# Nanobody design against phospho-2-dehydro-3-deoxyheptonate aldolase

A phenylalanine on one helix is the landmark of this site on the bacterial enzyme phospho-2-dehydro-3-deoxyheptonate aldolase. All structures and binding outcomes here are computed predictions, and none comes from an assay.

Target sequence: MWIGERTRQLDGAHIAFAEVIANPIGVKIGPTMTPELAVEYVERLDPHNKPGRLTLVSRLGNNKVRDLLPRIIEKVQATGHQVIWQCDPMHGNTHESSTGYKTRHFDRIVDEVQGFFEVHRALGTHPGGIHVEITGEDVTECLGGAQDISDSDLAGRYETACDPRLNTQQSLELAFLVAEMLRD

Starting nanobody: QVQLVESGGGLVQAGGSLRLSCAASGFVESIILMAWYRQAPGKEREWVAAIEVDGDMRRYADSVKGRFTISRDNAKNTVYLQMNSLKPEDTAVYYCNVLEIDRSGRLYLYWGQGTQVTVSA

In silico complex, binder last:
Amino acid sequence: MWIGERTRQLDGAHIAFAEVIANPIGVKIGPTMTPELAVEYVERLDPHNKPGRLTLVSRLGNNKVRDLLPRIIEKVQATGHQVIWQCDPMHGNTHESSTGYKTRHFDRIVDEVQGFFEVHRALGTHPGGIHVEITGEDVTECLGGAQDISDSDLAGRYETACDPRLNTQQSLELAFLVAEMLRD
Amino acid sequence: QVQLVESGGGLVQAGGSLRLSCAASGFVESIILMAWYRQAPGKEREWVAAIEVDGDMRRYADSVKGRFTISRDNAKNTVYLQMNSLKPEDTAVYYCNVLEIDRSGRLYLYWGQGTQVTVSA
């Protein structure tokens, strides 16, 4: 989590809350996004330089976040726009299991979150949040975690019609790991 | 919004004990984890302990295992840190933190203002 500091987001406030509720202005940053294109989106979508108006949500994959995100942040920072940075550690870490299921490995989700925090700490910038896909049910849609869900376990309780979700245990495990990652 | 108030800090001799409290108020329904962090002068803030709100899981930093115990009172939305066998190295401002996850899957953190713990040799 960054979270970071929900109080600041809520103080600025109603901006971050309105973005979630009414019409969030966000740009997804996939692994093909260049720093130059990211700047172009920022200039177009935040033409009046309003802090917190625009959110950039990275979904790069755990193996690319540390390589790709720093330059995007540096270029956007250089414009003077004050955007919110968020991480979606789910969508860039999707693959097909050996048994034919769309899935994600818990360890890759954690590693992308860790990479996101590491990049922001190295640059002195502020991580603004993390988006996850969870359920309160004991499904077998994502691999790994403390339950060590394997490719062959996915068939047991695969209930999503769309994207694989973290189950209750995986979500709680992520919460503890994120708490341990928060270092000043 | 959520507000956090820490209390229970103070001055204690090495080998002594303190119990910190952190009460959460406001909109608390989506809190899933409560935690303690500390920051010594000139050092980075570090995680100390965390507890699951609706279950029994607890975790501790290695530096405090066996000496500190985290607990909760959900009726009061309060987390406690019992600190025993205190060492001068435990001197820090202790911060309470809560982790919320909303129904869209967004994670939010709320921080208290901190309470000073000073352990004299």

Numbering runs sequentially along each chain and follows no antibody scheme. The phenylalanine is the target's Phe176, initially surrounded by side chains from the binder's CDR1 and CDR2, while CDR3 pairs its backbone with the target loop around His131. Each candidate mutates the binder and is compared with the parent sequence, the best design up to that point.

## 1. Leu33 and Leu109

This candidate has lysine in place of Leu33, which touches target Phe176 from CDR1, and glutamate in place of Leu109, which touches target Ile3 and Leu182 from CDR3. The predicted hold on the target is looser. No reliable pose emerges, perhaps because both mutations bring charge against nonpolar surface.

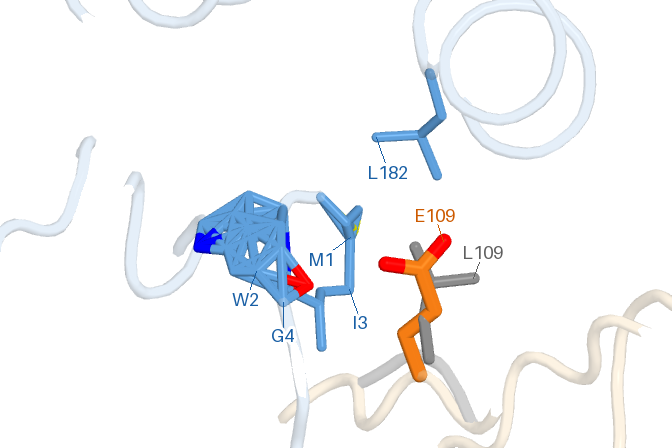
Glutamate at 109, overlaid on the parent pose near target Ile3 and Leu182, with the old side chain gray, the new one orange and target residues blue. Throughout, dashed lines are the polar contacts of just the one model drawn; only those that persist from model to model count as bonds in the text.

## 2. Leu33 and Leu109 again

Glycine stands in place of Leu33 and phenylalanine in place of Leu109, changing the same contacts. The variant is predicted to be less able to bind, and its placement is uncertain. Glycine leaves no side chain to cover target Phe176, which could mask any benefit from the phenylalanine.

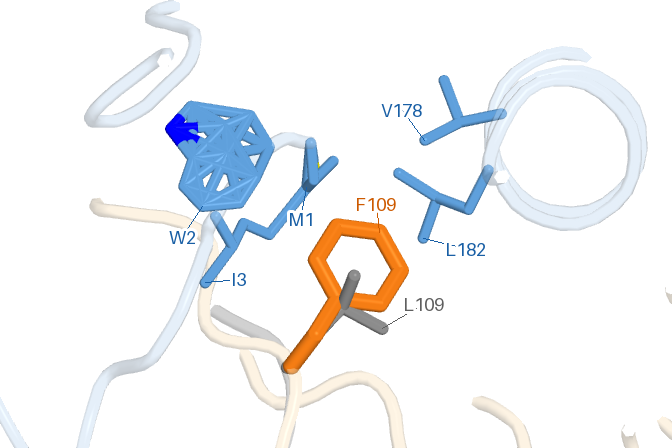
Phenylalanine at 109, overlaid on the parent pose near target Ile3, Val178 and Leu182.

## 3. Arg106 and Leu109

CDR3 takes tyrosine in place of Arg106, which lies against target His131, and valine in place of Leu109, the neighbor of target Ile3 and Leu182. Binding is expected to increase greatly, and this becomes the parent sequence.

Tyr106 keeps the His131 contact and both touches and hydrogen-bonds to target Trp2. Val109 retains only Leu182. The pose shifts, bringing binder Leu33, Tyr37 and Leu99 against target Ala175, Ala179 and Val178, respectively. Closer seating on the helix may explain the gain, though neither mutation can be credited alone.

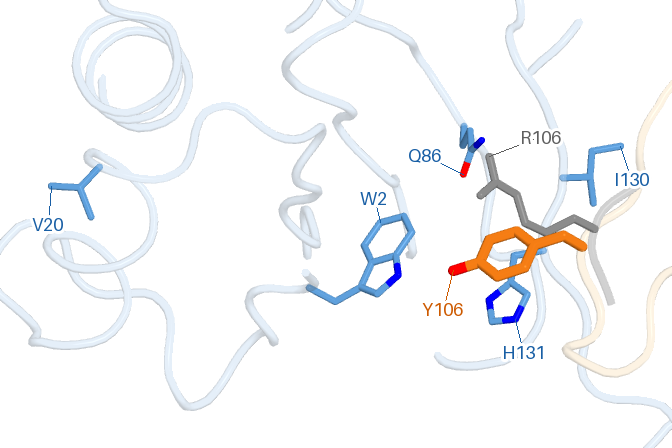
Tyrosine in place of Arg106, with target Trp2, Ile130 and His131.

## 4. Leu33

The mutation is phenylalanine in place of Leu33, which now touches target Ala175 and Phe176. Predicted affinity falls sharply, and no dependable pose is found. The ring is nonpolar but probably too bulky or rigid for this spot, suggesting that shape matters as well as hydrophobicity.

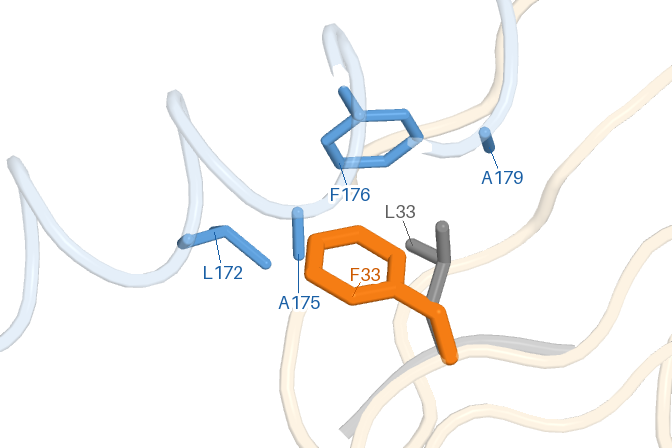
Phenylalanine at 33, overlaid on the parent pose near target Ala175 and Phe176.

## 5. Arg59

CDR2 takes glutamate in place of Arg59, which rests on target Phe176 and forms a salt bridge with target Glu180. Introducing it greatly lowers predicted affinity and leaves the pose unresolved. Reversing the charge presumably trades the salt bridge for repulsion, while the shorter side chain covers less of the ring.

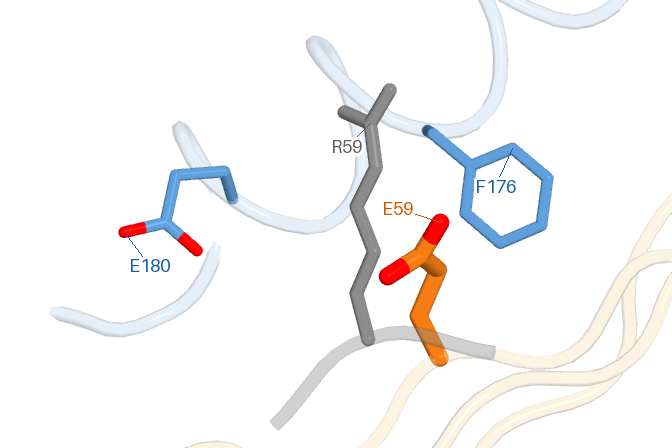
Glutamate in place of Arg59, with target Phe176 and Glu180.

## 6. Leu99 and Gly105

CDR3 has threonine in place of Leu99, which touches target Ala175, Val178 and Ala179, and glutamine in place of Gly105, whose backbone hydrogen-bonds to that of target Val132. The modelled hold is much looser, with no trustworthy pose. Small, polar threonine may cover the helix poorly, but glutamine could also contribute.

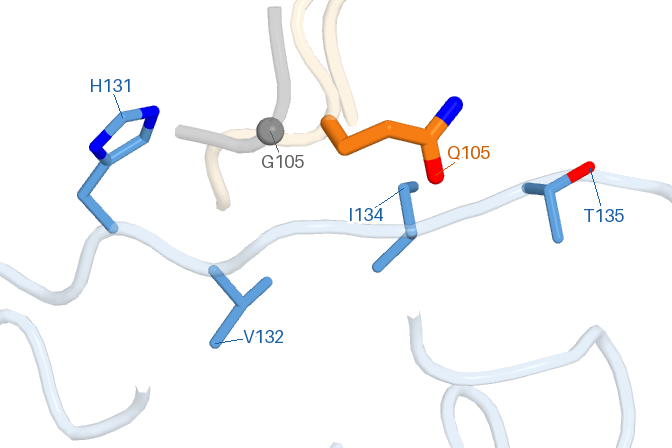
Glutamine at 105, overlaid on the parent pose near target His131, Val132 and Ile134.

## 7. Gly105 and Tyr106

Valine goes in place of Gly105, the backbone partner of target Val132, and aspartate in place of Tyr106, which contacts target Trp2 and His131. This variant is predicted to be far less able to bind and has no settled pose. Branched valine may strain the loop, or aspartate may be too short and charged to lie against His131.

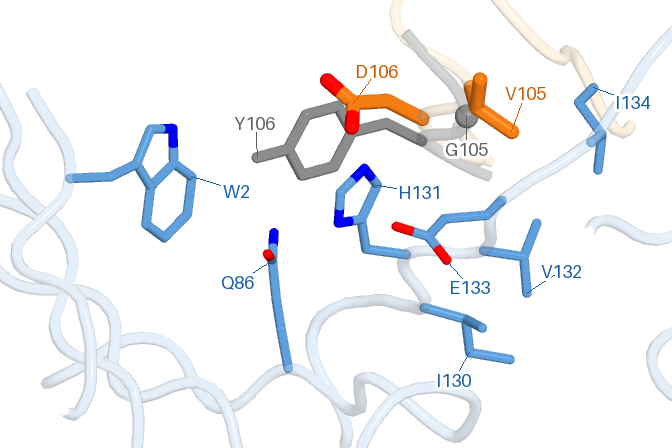
Valine at 105 and aspartate at 106, overlaid on the parent pose near target Trp2, His131 and Val132.

## 8. Asp102

CDR3 takes tyrosine in place of Asp102, which only grazes target Ile134. Binding is expected to stay about level, and the parent sequence is retained.

The tyrosine finds no lasting partner. The pose shifts so that binder Val109 meets target Trp2, while binder Leu33 loses target Ala175 and binder Leu107 loses target Val178. These exchanges may roughly cancel.

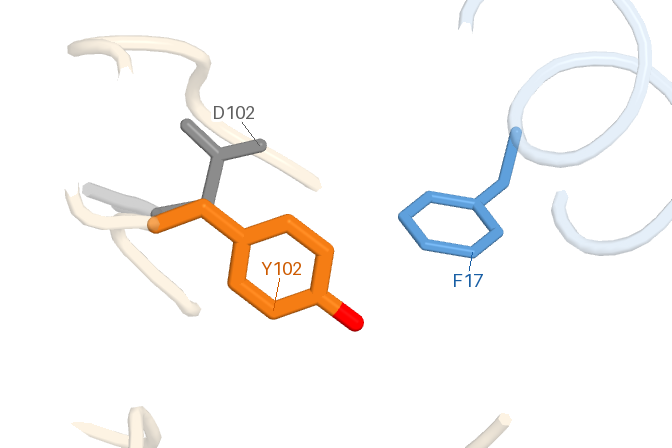
Tyrosine in place of Asp102, with target Phe17 and the old binder overlaid on the new pose.

## 9. Ile32 and Gly105

This candidate has valine in place of Ile32, a CDR1 contact of target Ala175, and leucine in place of Gly105, the backbone partner of target Val132. Affinity is predicted to drop steeply, and no convincing pose results. Valine may fall short of the helix, or leucine may disturb the backbone pairing.

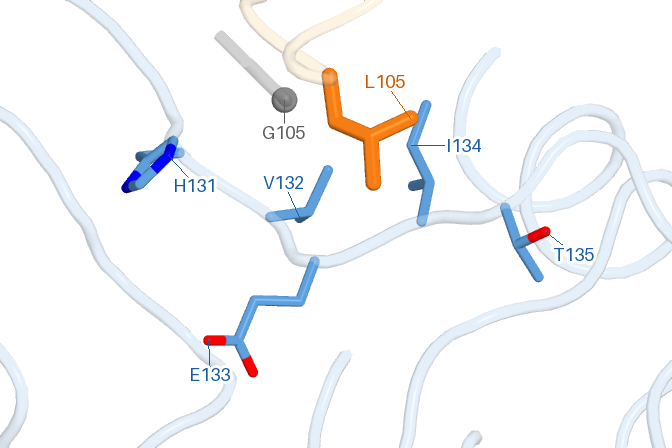
Leucine at 105, overlaid on the parent pose near target His131, Val132 and Ile134.

## 10. Arg59 and Ile101

Asparagine stands in place of Arg59, the partner of target Phe176 and Glu180, and valine in place of Ile101, which touches target Ile134 from CDR3. Introducing the pair markedly lowers predicted affinity, leaving the placement uncertain. Asparagine cannot form the salt bridge, a likely cost, although trimming Ile101 may matter too.

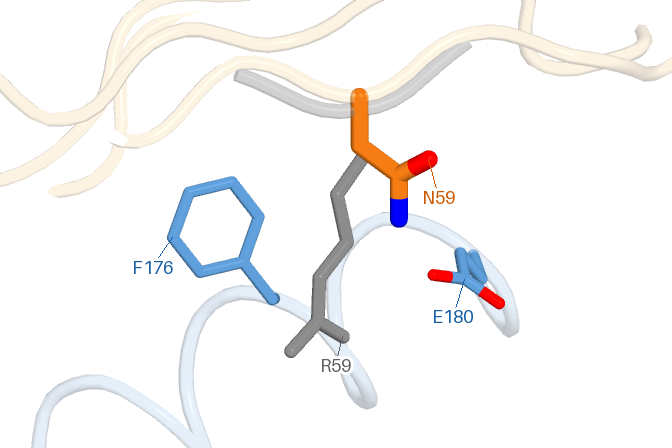
Asparagine at 59, overlaid on the parent pose near target Phe176 and Glu180.

## 11. Val109

The mutation is tryptophan in place of Val109, which touches target Leu182. The predicted hold is much tighter, and this becomes the parent sequence.

Trp109 keeps Leu182 and also reaches target Phe117, Pro127, Gly129, Ile130 and Val178. Its broad ring system appears to fill a largely nonpolar hollow between the helices and the loop, beyond valine's reach. As the only mutation, it accounts for the gain.

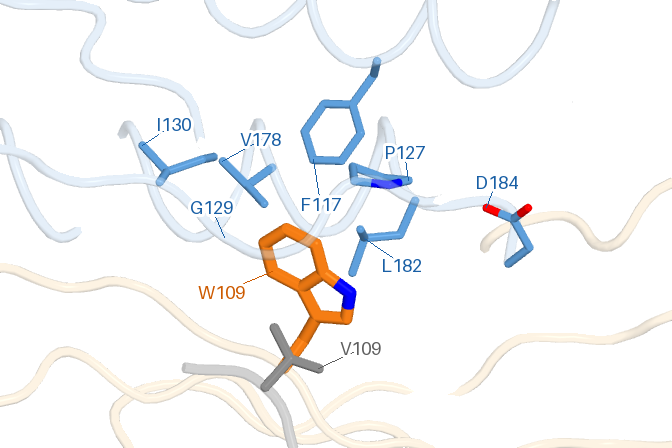
Tryptophan in place of Val109, with target Phe117, Pro127, Gly129, Ile130, Val178 and Leu182.

## 12. Arg59 and Tyr106

Isoleucine goes in place of Arg59, which engages target Phe176 and Glu180, and arginine in place of Tyr106, which lies against target His131. The variant is predicted to be much less able to bind, with no reliable pose. Isoleucine offers Glu180 no countercharge, again pointing to the salt bridge, though restoring Arg106 may share the blame.

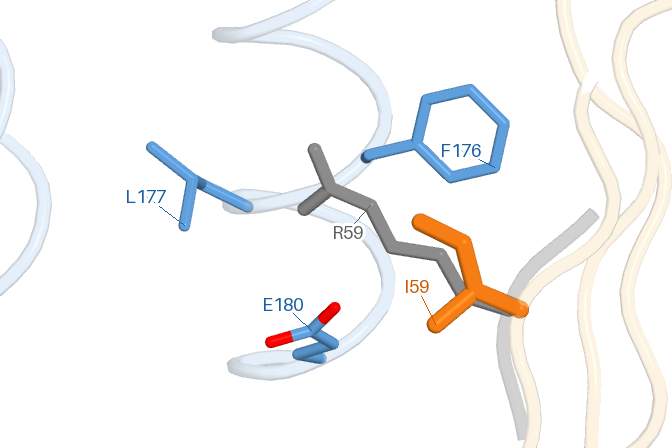
Isoleucine at 59, overlaid on the parent pose near target Phe176, Leu177 and Glu180.

## 13. Ile51 and Asn97

This candidate has leucine in place of Ile51 in CDR2 and histidine in place of Asn97 in CDR3. The old residues just brush target Phe176 and Leu182, respectively. Binding is expected to decrease sharply, and the pose is unresolved. Such faint contacts do not explain the loss; these residues may instead support the binder's own shape.

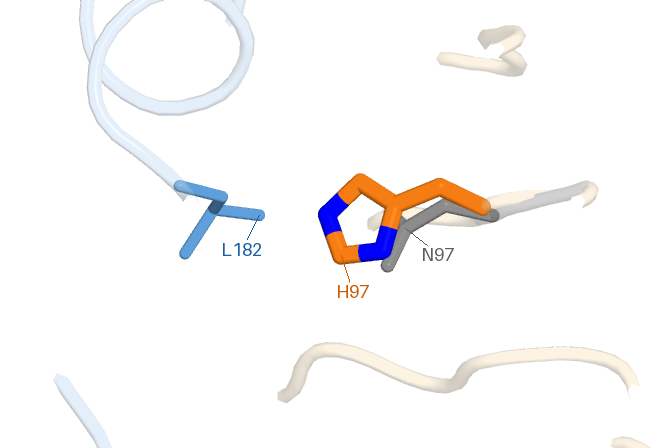
Histidine at 97, overlaid on the parent pose near target Leu182.

## 14. Leu33 and Asn97

Methionine stands in place of Leu33, on target Phe176, and aspartate in place of Asn97, at the fringe of target Leu182. Predicted affinity falls a long way, with no dependable pose. Flexible methionine may fit less snugly than leucine, or aspartate may bury an unpaired charge.

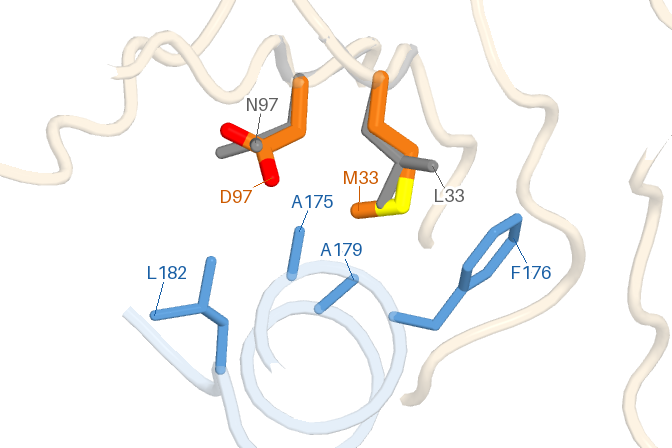
Methionine at 33 and aspartate at 97, overlaid on the parent pose near target Phe176 and Leu182.

## 15. Gly105 and Tyr106 again

CDR3 takes asparagine in place of Gly105, the backbone partner of target Val132, and isoleucine in place of Tyr106, on target His131. Introducing them raises predicted affinity, and this becomes the parent sequence.

Asn105 preserves the backbone hydrogen bond and also rests against Val132, while Ile106 stays on His131. Binder Ile101 gains contact with Val132, though binder Ser104 loses a backbone hydrogen bond to His131. Fuller coverage of Val132 may explain the gain. Asparagine tolerates glycine-like backbone shapes better than glutamine, valine or leucine, but every mutation at 105 has a companion, so this remains an inference.

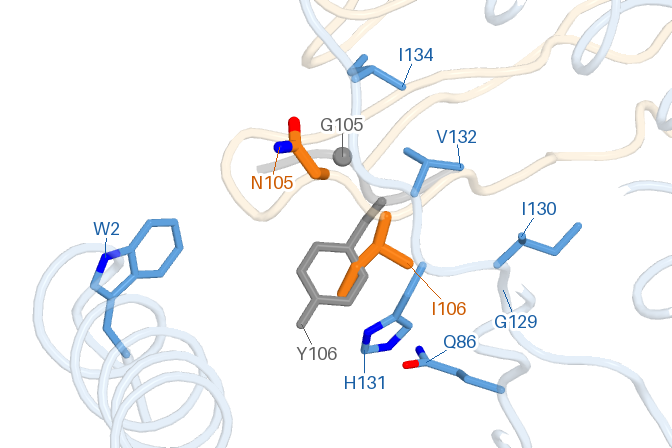
Asparagine at 105 and isoleucine at 106, with target Ile130, His131 and Val132.

## 16. Met57 and Trp109

Isoleucine goes in place of Met57, which touches target Leu172 and Phe176 from CDR2, and methionine in place of Trp109, which occupies the hollow beside target Phe117. The modelled hold is much looser.

Ile57 loses Leu172, and Met109 keeps Phe117 and Leu182 but loses Pro127, Gly129 and Ile130. Binder Arg45 gains target Asp184, but binder Glu44 loses its salt bridge to target Arg121 and binder Leu99 leaves target Ala179. A partly emptied hollow probably contributes, alongside the shorter reach at 57.

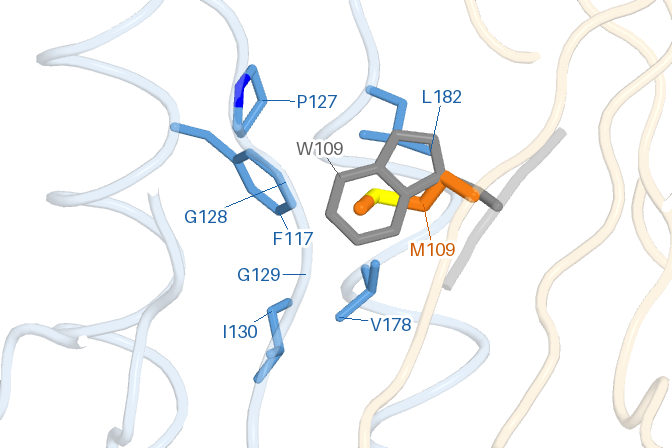
Methionine in place of Trp109, with target Phe117, Pro127, Gly129, Ile130 and Leu182.

## The resulting design

Candidate 15 is the best overall, differing from the start by Asn105, Ile106 and Trp109. It has a confidently modelled interface and is predicted to bind far better than the starting nanobody.

Final sequence: QVQLVESGGGLVQAGGSLRLSCAASGFVESIILMAWYRQAPGKEREWVAAIEVDGDMRRYADSVKGRFTISRDNAKNTVYLQMNSLKPEDTAVYYCNVLEIDRSNILYWYWGQGTQVTVSA

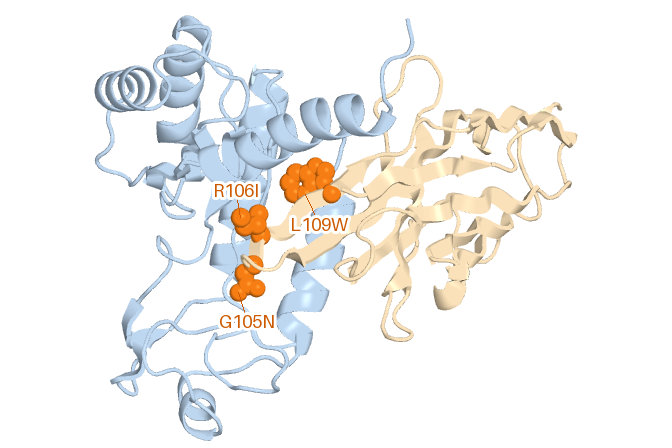
The final complex, with the target pale blue, the binder pale orange and the side chains that differ from the start as orange spheres.

## What the target wants from a binder

The predictions favor a large aromatic side chain at binder position 109, with tryptophan filling the hollow around target Phe117, Ile130 and Leu182. On the helix, they favor leucine at 33 against target Phe176 and arginine at 59 paired with target Glu180. Binder Met57 and Leu99 extend the nonpolar cover, while framework Tyr37 hydrogen-bonds to the backbone of target Ala179.

Along the target loop, the favored arrangement pairs the backbones of binder residues 105 and 107 with target Val132 and Ile130. Asparagine at 105 with isoleucine at 106 suits it best among the combinations tried. Added bulk at 102 brings no predicted benefit.

The clearest things to avoid are phenylalanine at 33 and a negative charge at 59. Paired mutations also caution against any other loss of Leu33 or Arg59, shrinking Trp109, placing charge against nonpolar patches, and assuming that faint contacts such as Ile51 and Asn97 are free to change.